User: The target is the Tetracycline repressor TetR C-terminal domain-containing protein from Dermacoccus.

Target sequence: MFWEGIGQHLLRLDLTDRHRFQAVSAVVNYVVGMGAQMAIEQAPEPEPGENPDEMRERYLGEWADTWMQRDPEVFPFAHSMAPIFRDHDDFEQFVAGLDLILAGLERQAGLA

Starting binder sequence: SMSRSELGGSPKGIIIELFDYAVETFKLLIRIGQKIKKSDGEEREKLIKEFPSVSDEEVVKVFQ

Computed backbone of the complex, before any changes:
């Protein structure tokens, strides 16, 4: 079980049990949530002759264009992020979010 | 059983082990999740039960 495996690693760190419970929940929810989100956000059926990379480029481009069409006074963040979203890599995104969680864990364990 | 080196790992070494474990589980979830999304009925139920790192309830919630 993933939850128990993460928890057993947390037992080896100098943390409170409250921090361990919070950390296991954050890691498991993040990993499972990102996995589900990427499975759901896999593009609809490819167009004829379209490979998966081409389909992803079209899918991301359509979303980025939608964000750029929003009112920038109401959605300034979406406007700023559209170019980033357009060509981001899913694995790089997962690692970056995991690093944020684990950096917080390092601070709680007195390592940072 | 756990190796002696794993039991005596440094605190930063333990964080690296957590990172590696989470990454490998993420890769597995994506592979299995894509198969589950394309399946139905009995095949879907079998794939959910073959999800070794996440409880059956969590897998069902993810792919409902």
């Amino acid at each position: 079980m993933f939850w128990e495996g993460i928890g057993q690693h947390l037992l080896r760190l100098d943390l409170t049990d409250r921090h361990r419970f919070q950390a296991v929940s954050a890691v498991v929810n993040y990993v499972v949530g990102m996995g589900a989100q990427m499975a759901i956000e896999q593009a609809p059926e490819p167009e004829p002759g379209e490979n998966p990379d081409e389909m992803r480029e079209r899918y991301l481009g359509e979303w980025a264009d939608t964000w750029m069409q929003r009112d920038p006074e109401v959605f300034p963040f979406a406007h700023s992020m559209a170019p980033i979203f357009r060509d981001h890599d899913d694995f790089e995104q997962f690692v970056a979010g995991l690093d944020l969680i684990l950096a917080g864990l390092e601070r709680q364990a007195g390592l940072a | 059983s756990m190796s002696r080196s794993e039991l005596g790992g440094s605190p930063k070494g333990i964080i690296i082990e957590l990172f590696d474990y989470a990454v490998e589980t993420f890769k597995l979830l994506i592979r299995i999740g894509q198969k589950i999304k394309k399946s139905d009925g009995e095949e879907r139920e079998k794939l959910i039960k073959e999800f070794p790192s996440v409880s059956d309830e969590e897998v069902v919630k993810v792919f409902q």

Model: All structures here, and all verdicts on whether a mutation strengthens, weakens or preserves binding, are computed rather than measured.

User: What does Ala22→Met do in the binder's first helix?

Model: Ala22 rests against target Leu98. The candidate is predicted to bind more weakly than the starting design. Methionine keeps that contact and also reaches target Ile6, Val27 and Val31, so its extra bulk may crowd a space better suited to alanine.

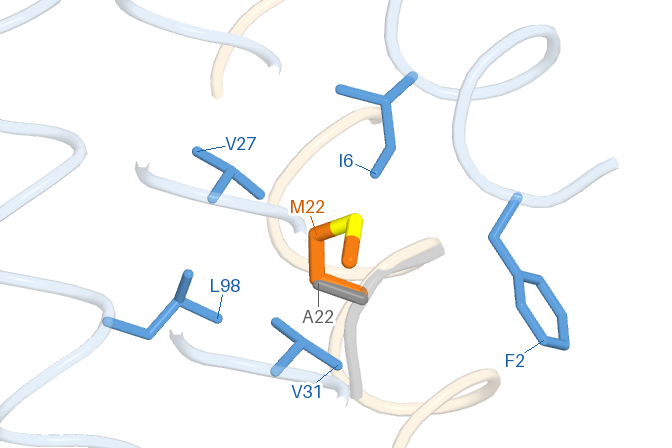
Ala22→Met near target Ile6, Val27, Val31 and Leu98, with the old side chain gray, the new one orange and target residues blue. The close-ups each come from a single predicted structure, whose polar contacts are dashed; a bond that most other predictions lack is treated as absent in the text.

User: What about Leu7→Met + Lys12→Met + Thr25→Phe + Glu58→Trp?

Model: In the first helix, Lys12 grazes target Leu111, and Thr25 meets target Phe2 and Val31. The binder's loop residues Leu7 and Glu58 have no steady partners. Predicted binding is weaker than at the start. Met12 lies against target Glu106 and Leu111, and Phe25 keeps threonine's partners, but the binder shifts, losing contacts with target Leu105 and Phe91. Added bulk may displace it, though no single mutation can be blamed.

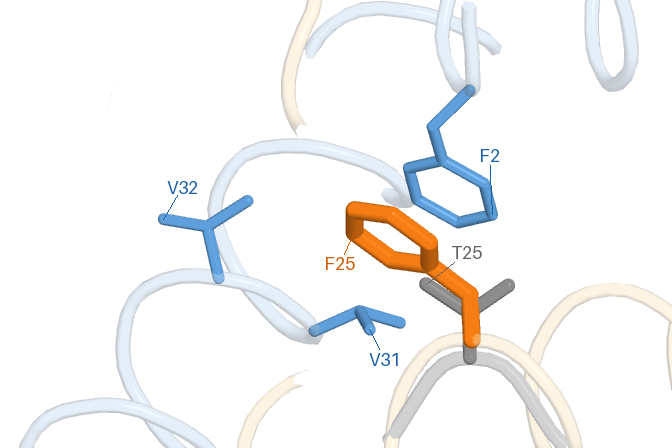
Thr25→Phe beside target Phe2, Val31 and Val32.

User: How does Lys12→Ala + Phe26→Trp + Leu29→Phe + Gln34→Gly fare?

Model: All lie in the first helix. Phe26 nestles among target Met34, Gly35, Met38, Phe91 and Phe94, and Leu29 meets target Val31 and Val32. Lys12 and Gln34 make little or no contact. This candidate is predicted to bind more weakly than the start. The larger rings still reach the target, but binder Val23 and Lys27 lose target Phe91. The rings may fit poorly, or glycine may loosen the helix.

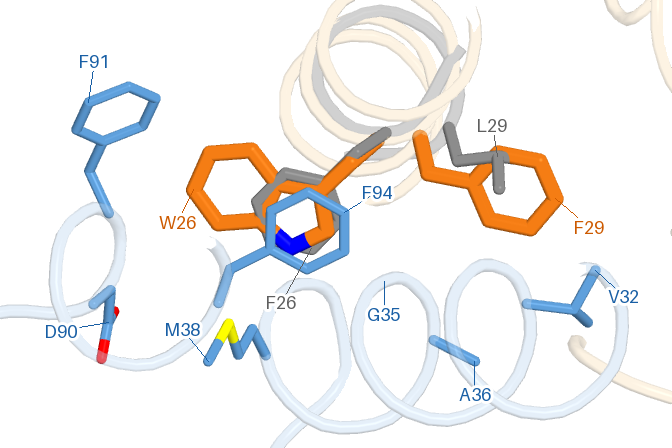
Phe26→Trp + Leu29→Phe among target Val32, Gly35, Met38, Asp90, Phe91 and Phe94.

User: And Ile15→Val?

Model: Ile15, in the first helix, touches target Leu13, Leu102, Leu105 and Glu106. Predicted binding is about the same, so the starting design stays. The shorter valine loses Leu105 but keeps the rest, which apparently suffices.

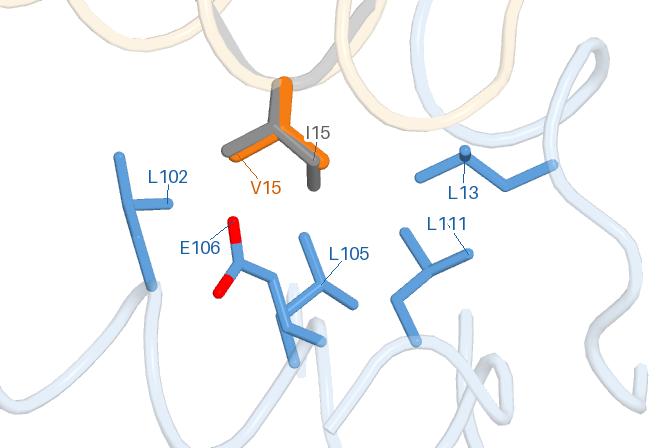
Ile15→Val beside target Leu13, Leu102, Leu105 and Glu106.

User: What happens with Leu7→Arg?

Model: Leu7 sits in a loop without a steady target contact. The candidate is predicted to bind about as tightly as the start and is not kept. Arginine only brushes target Arg12, probably too lightly to matter.

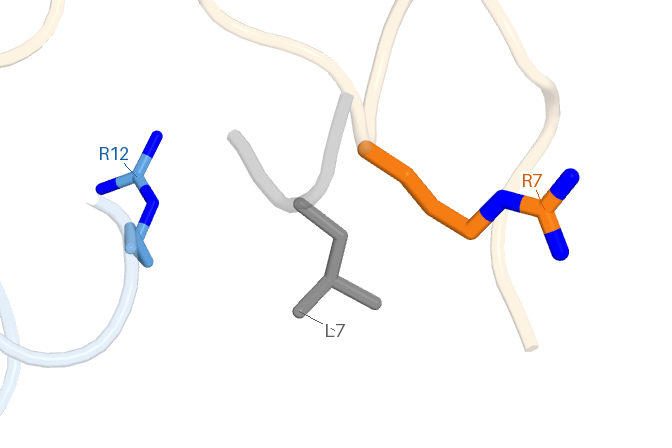
Leu7→Arg near target Arg12.

User: What about Pro11→Trp + Val23→Glu + Phe26→Trp + Glu58→Tyr?

Model: Along the first helix, Pro11 touches target Leu111, Val23 touches target Phe91, and Phe26 fills the patch around target Met38 and Phe94. Glu58 has no steady partner. The candidate is predicted to bind more weakly than the start. It cannot be placed reliably on the target, so there are no contacts to interpret. Charge and bulk on a hydrophobic face are possible causes.

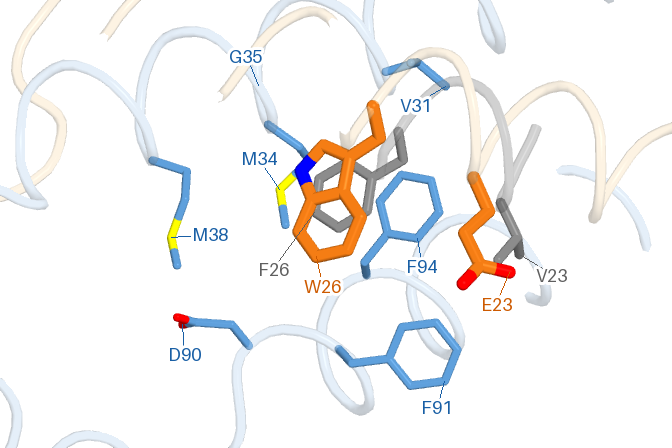
Val23→Glu + Phe26→Trp with target Met34, Met38, Asp90, Phe91 and Phe94.

User: How does Phe19→Arg fare?

Model: Phe19, in the first helix, lies against target Val95, Leu98 and Leu102. This candidate is predicted to bind more tightly and becomes the best design so far. Arginine keeps Leu102 and forms a salt bridge with target Asp99, while binder Gly8 gains a backbone hydrogen bond to target Arg12. Arginine likely suits this spot because its stem can cover a hydrophobic surface while its charged tip reaches the neighboring acid.

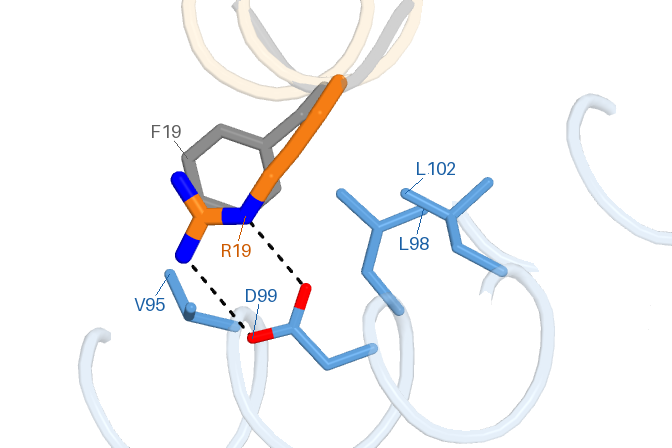
Phe19→Arg beside target Val95, Leu98, Asp99 and Leu102.

User: From there, what does Glu17→Met + Arg19→Phe do?

Model: Both first-helix residues form salt bridges, Glu17 with target Arg12 and Arg19 with target Asp99. The prediction is weaker binding, so both stay. Met17 touches target His9 and Phe19 regains its old hydrophobic partners, but these contacts apparently cannot replace the charge pairs.

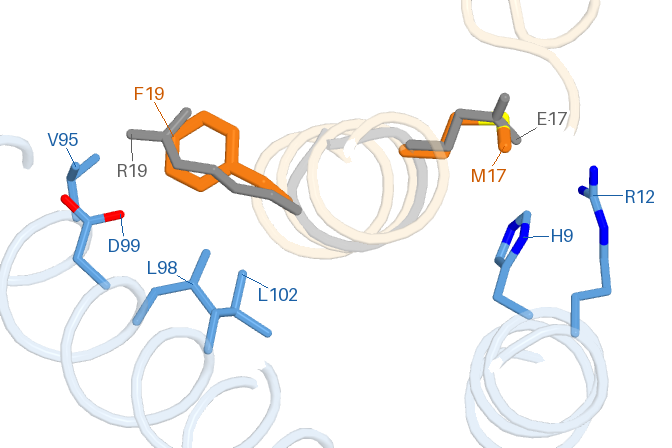
Glu17→Met + Arg19→Phe near target His9, Arg12, Asp99 and Leu102.

User: And Gly8→Glu + Pro52→Glu?

Model: Gly8, in a loop, has that backbone hydrogen bond to target Arg12, while Pro52, in the second helix, has no steady contact. The candidate is predicted to bind more tightly, and both mutations carry forward. Neither glutamate holds the target, so direct contacts do not explain the gain. A subtle repositioning may contribute, since binder Ala22 now meets target Phe2, and binder Lys37 settles against target Ala39 and Ile40.

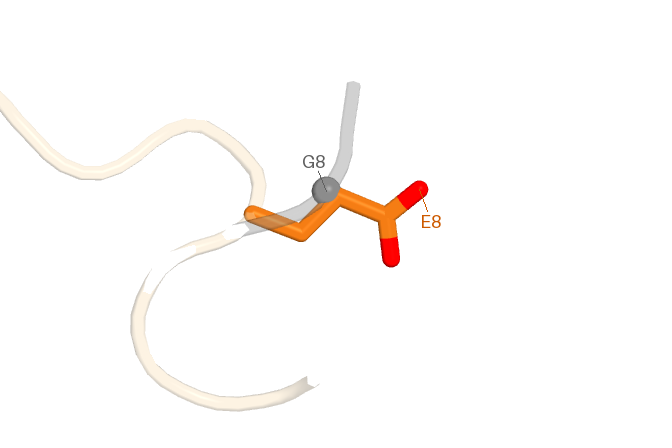
Gly8→Glu, with the old binder laid onto the new pose and no target residue close enough to draw.

User: What comes of Glu8→Ala + Ile30→Val + Lys37→Met + Glu58→Arg?

Model: The loop residues Glu8 and Glu58 lack steady partners. In the first helix, Ile30 touches target Gly35 and Met38, while Lys37 lies against target Ala39 and Ile40 and hydrogen-bonds to the backbone of Ala39 and Glu41. Predicted binding is tighter, making this the best design so far. Val30 keeps isoleucine's partners, Met37 meets target Ile40 and Ala43, and Ala8 and Arg58 remain free. Binder Gln34, Phe51 and Glu57 gain contacts with target Ala39, Val32 and Val28, respectively. A better hydrophobic fit is plausible, but the credit belongs to the whole set.

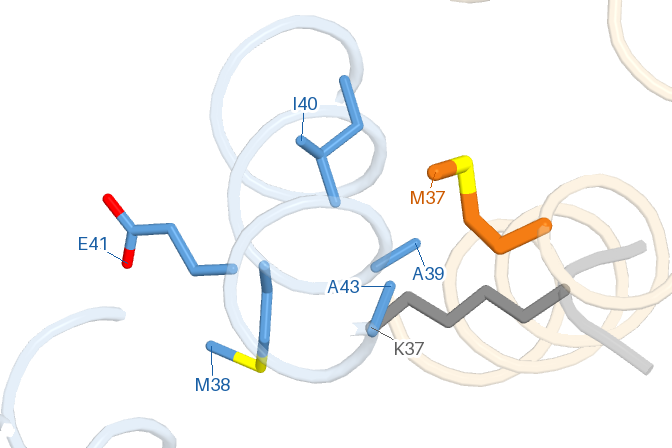
Lys37→Met beside target Ala39, Ile40, Glu41 and Ala43.

User: What about Arg19→Phe + Glu57→Pro?

Model: Arg19 pairs with target Asp99 and touches Leu102, and the loop residue Glu57 rests on target Val28 and Val32. This candidate is predicted to bind more weakly and is dropped. Phe19 again trades the salt bridge for hydrophobic contacts, and Pro57 makes no steady contact. That fits a preference for arginine at position 19, although proline may share the blame.

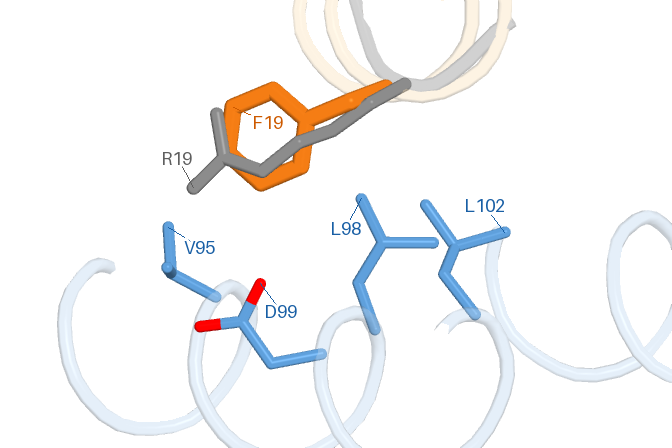
Arg19→Phe beside target Val95, Leu98, Asp99 and Leu102.

User: How does Tyr21→Gln + Glu24→Asp fare?

Model: In the first helix, Tyr21 covers target Phe2, Gly5, Ile6 and His9, while Glu24 has no steady partner. Predicted binding is essentially unchanged, and the best design so far stands. Asp24 stays free, and Gln21 reaches the same residues as tyrosine, now hydrogen-bonding to His9. That bond may offset the loss of the ring.

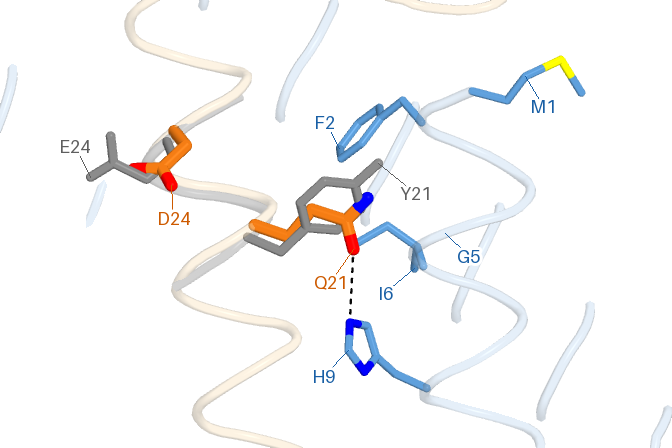
Tyr21→Gln + Glu24→Asp near target Phe2, Gly5, Ile6 and His9.

User: And Tyr21→Phe + Phe26→Lys?

Model: Tyr21 has those same partners, and Phe26 sits among target Met34, Gly35, Met38, Phe91 and Phe94. The pair is predicted to bind more weakly than the best design so far. Phe21 loses target His9, and Lys26 keeps only target Met38 and Phe94. Putting a charge in this hydrophobic patch seems the likelier cause, though it is not tested alone.

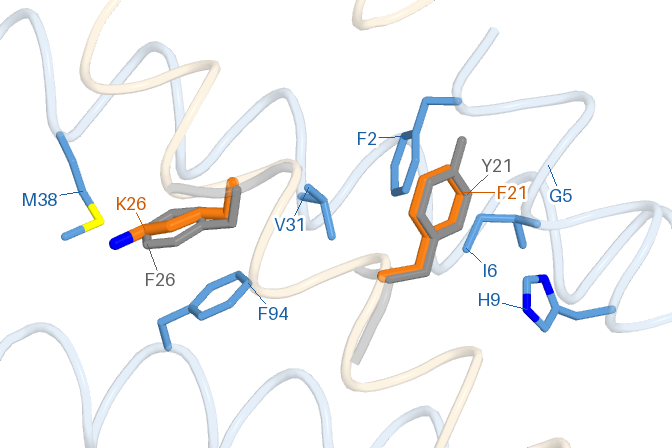
Tyr21→Phe + Phe26→Lys with target Phe2, Ile6, His9, Met38 and Phe94.

User: What does Phe63→Ile do?

Model: Phe63, in the loop at the binder's end, leans on target Ala36 and Ile40. Weaker binding is predicted, so phenylalanine stays. Isoleucine makes no steady contact, and binder Met37 and Phe51 lose target Ile40 and Val32, respectively. The ring probably supplies reach that the shorter, branched side chain lacks.

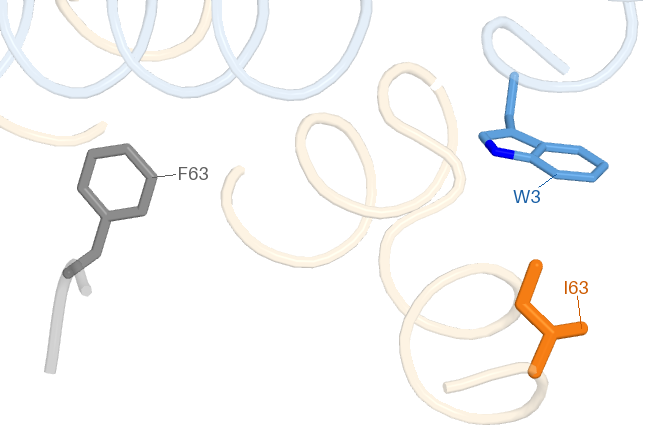
Phe63→Ile with target Trp3, the old binder laid onto the new pose.

User: What about its neighbor, Val62→Leu?

Model: Val62 only skims target Ala36 and Ile40. The candidate is predicted to bind about equally well and is not adopted. Leucine makes fuller contact with Ala36, but binder Phe51 loses target Val32, so the changes may cancel.

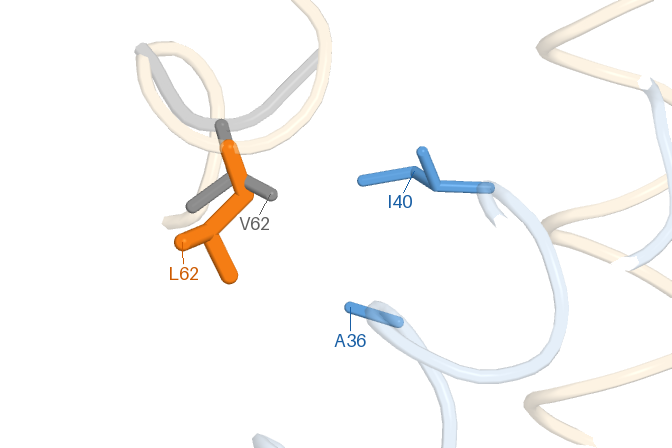
Val62→Leu beside target Ala36 and Ile40.

User: What happens with Ser53→Trp + Ser55→Met?

Model: In the second helix, Ser53 grazes target Met1 and Ser55 touches target Val32. This candidate is predicted to bind more weakly, so the serines remain. Trp53 lies against target Met1 and Met55 adds target Phe2, but binder Phe51 loses target Val32 and Ala36, and binder Asp56 loses Met1. The larger side chains may gain their contacts by pushing neighbors away.

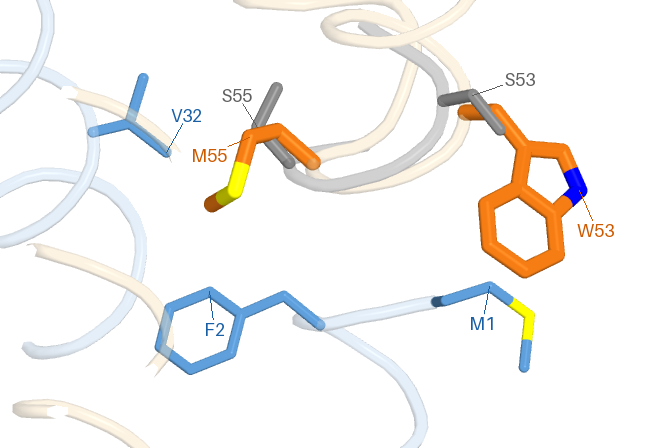
Ser53→Trp + Ser55→Met near target Met1, Phe2 and Val32.

User: And Ser55→Tyr + Glu57→Trp?

Model: Both original residues touch target Val32, and Glu57 also meets target Val28. Predicted binding stays about level, and neither mutation is kept. Tyr55 holds Val32, Trp57 has no steady partner, and binder Asp56 loses its hydrogen bonds to the target backbone. The contacts do not explain why these losses are tolerated.

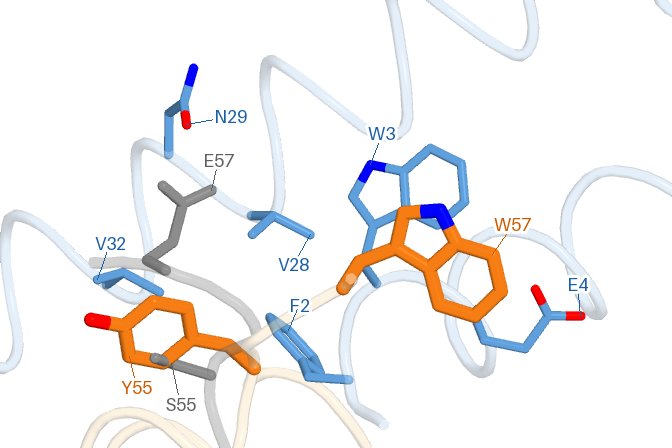
Ser55→Tyr + Glu57→Trp near target Phe2, Trp3, Val28 and Val32.

User: How does Ile14→Leu + Asp56→Lys fare?

Model: Ile14, in the first helix, touches target His9, Arg12 and Leu13. The loop residue Asp56 rests against target Met1 and Trp3 and hydrogen-bonds to the backbone of Phe2 and Trp3. The candidate is predicted to bind more weakly and is set aside. Leu14 loses His9, and Lys56 has no steady contact. Lysine's side chain cannot accept hydrogen bonds from backbone amides as aspartate's can, which may matter. However, the previous candidate loses those bonds without a predicted penalty, so other losses probably contribute.

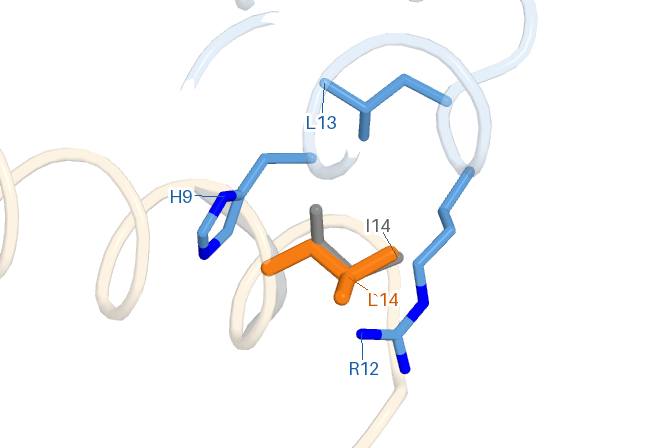
Ile14→Leu beside target His9, Arg12 and Leu13.

User: What does Leu18→Met do?

Model: Leu18, in the first helix, sits against target Ile6, His9 and Leu10. Predicted binding is comparable, so leucine stays. Methionine keeps those partners and adds target Leu105, which binder Ile15 gives up, suggesting that contact is merely redistributed.

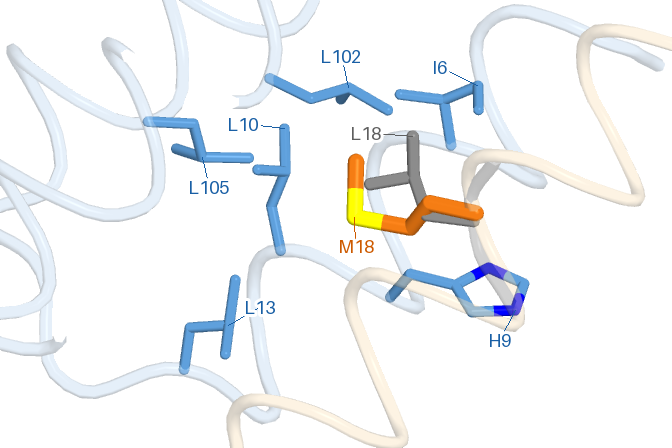
Leu18→Met among target Ile6, His9, Leu10 and Leu105.

User: Which design is best overall?

Model: It is the one carrying Gly8→Ala + Phe19→Arg + Ile30→Val + Lys37→Met + Pro52→Glu + Glu58→Arg. It is predicted to bind far more tightly than the start, with a confidently modelled interface.

Final sequence: SMSRSELAGSPKGIIIELRDYAVETFKLLVRIGQKIMKSDGEEREKLIKEFESVSDERVVKVFQ

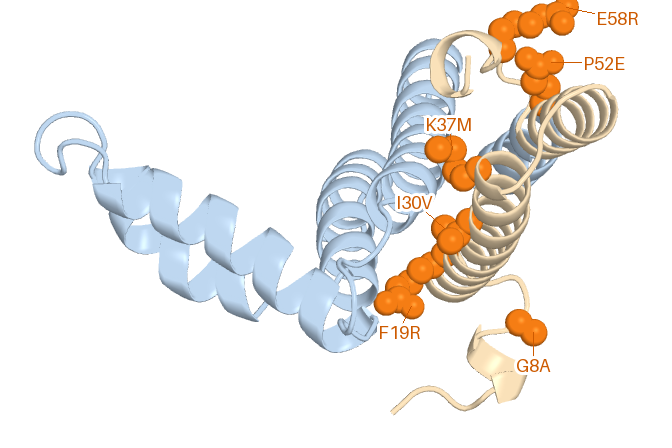
The final complex, with the target pale blue, the binder pale orange and side chains that differ from the start as orange spheres.

User: What does this target want from a binder?

Model: The predictions favor a long helix with a largely hydrophobic face and well-placed charges. Binder Ile14, Ile15 and Leu18 cover the surface around target His9 and Leu13, while binder Phe26 fills the patch by target Met38, Phe91 and Phe94. The clearest single gain comes from arginine at binder position 19, paired with target Asp99, and binder Glu17 makes a similar pairing with target Arg12. Position 22 favors alanine over methionine, whereas valine at 15, methionine at 18 and glutamine at 21 are tolerated.

Farther along, the favored design sets hydrophobic Met37 and aromatic Phe63 against target Ile40, its Phe51 against target Val32 and Ala36, and its Asp56 against the start of the target chain.

The predictions argue against replacing the ring of binder Phe63 with isoleucine. With less certainty, because these mutations come in groups, they also disfavor tryptophan or lysine at 26, removing the salt bridges, enlarging 53 and 55 together, and combining leucine at 14 with lysine at 56. A larger side chain that touches more of the target often brings no predicted gain, particularly when its neighbors lose their own contacts.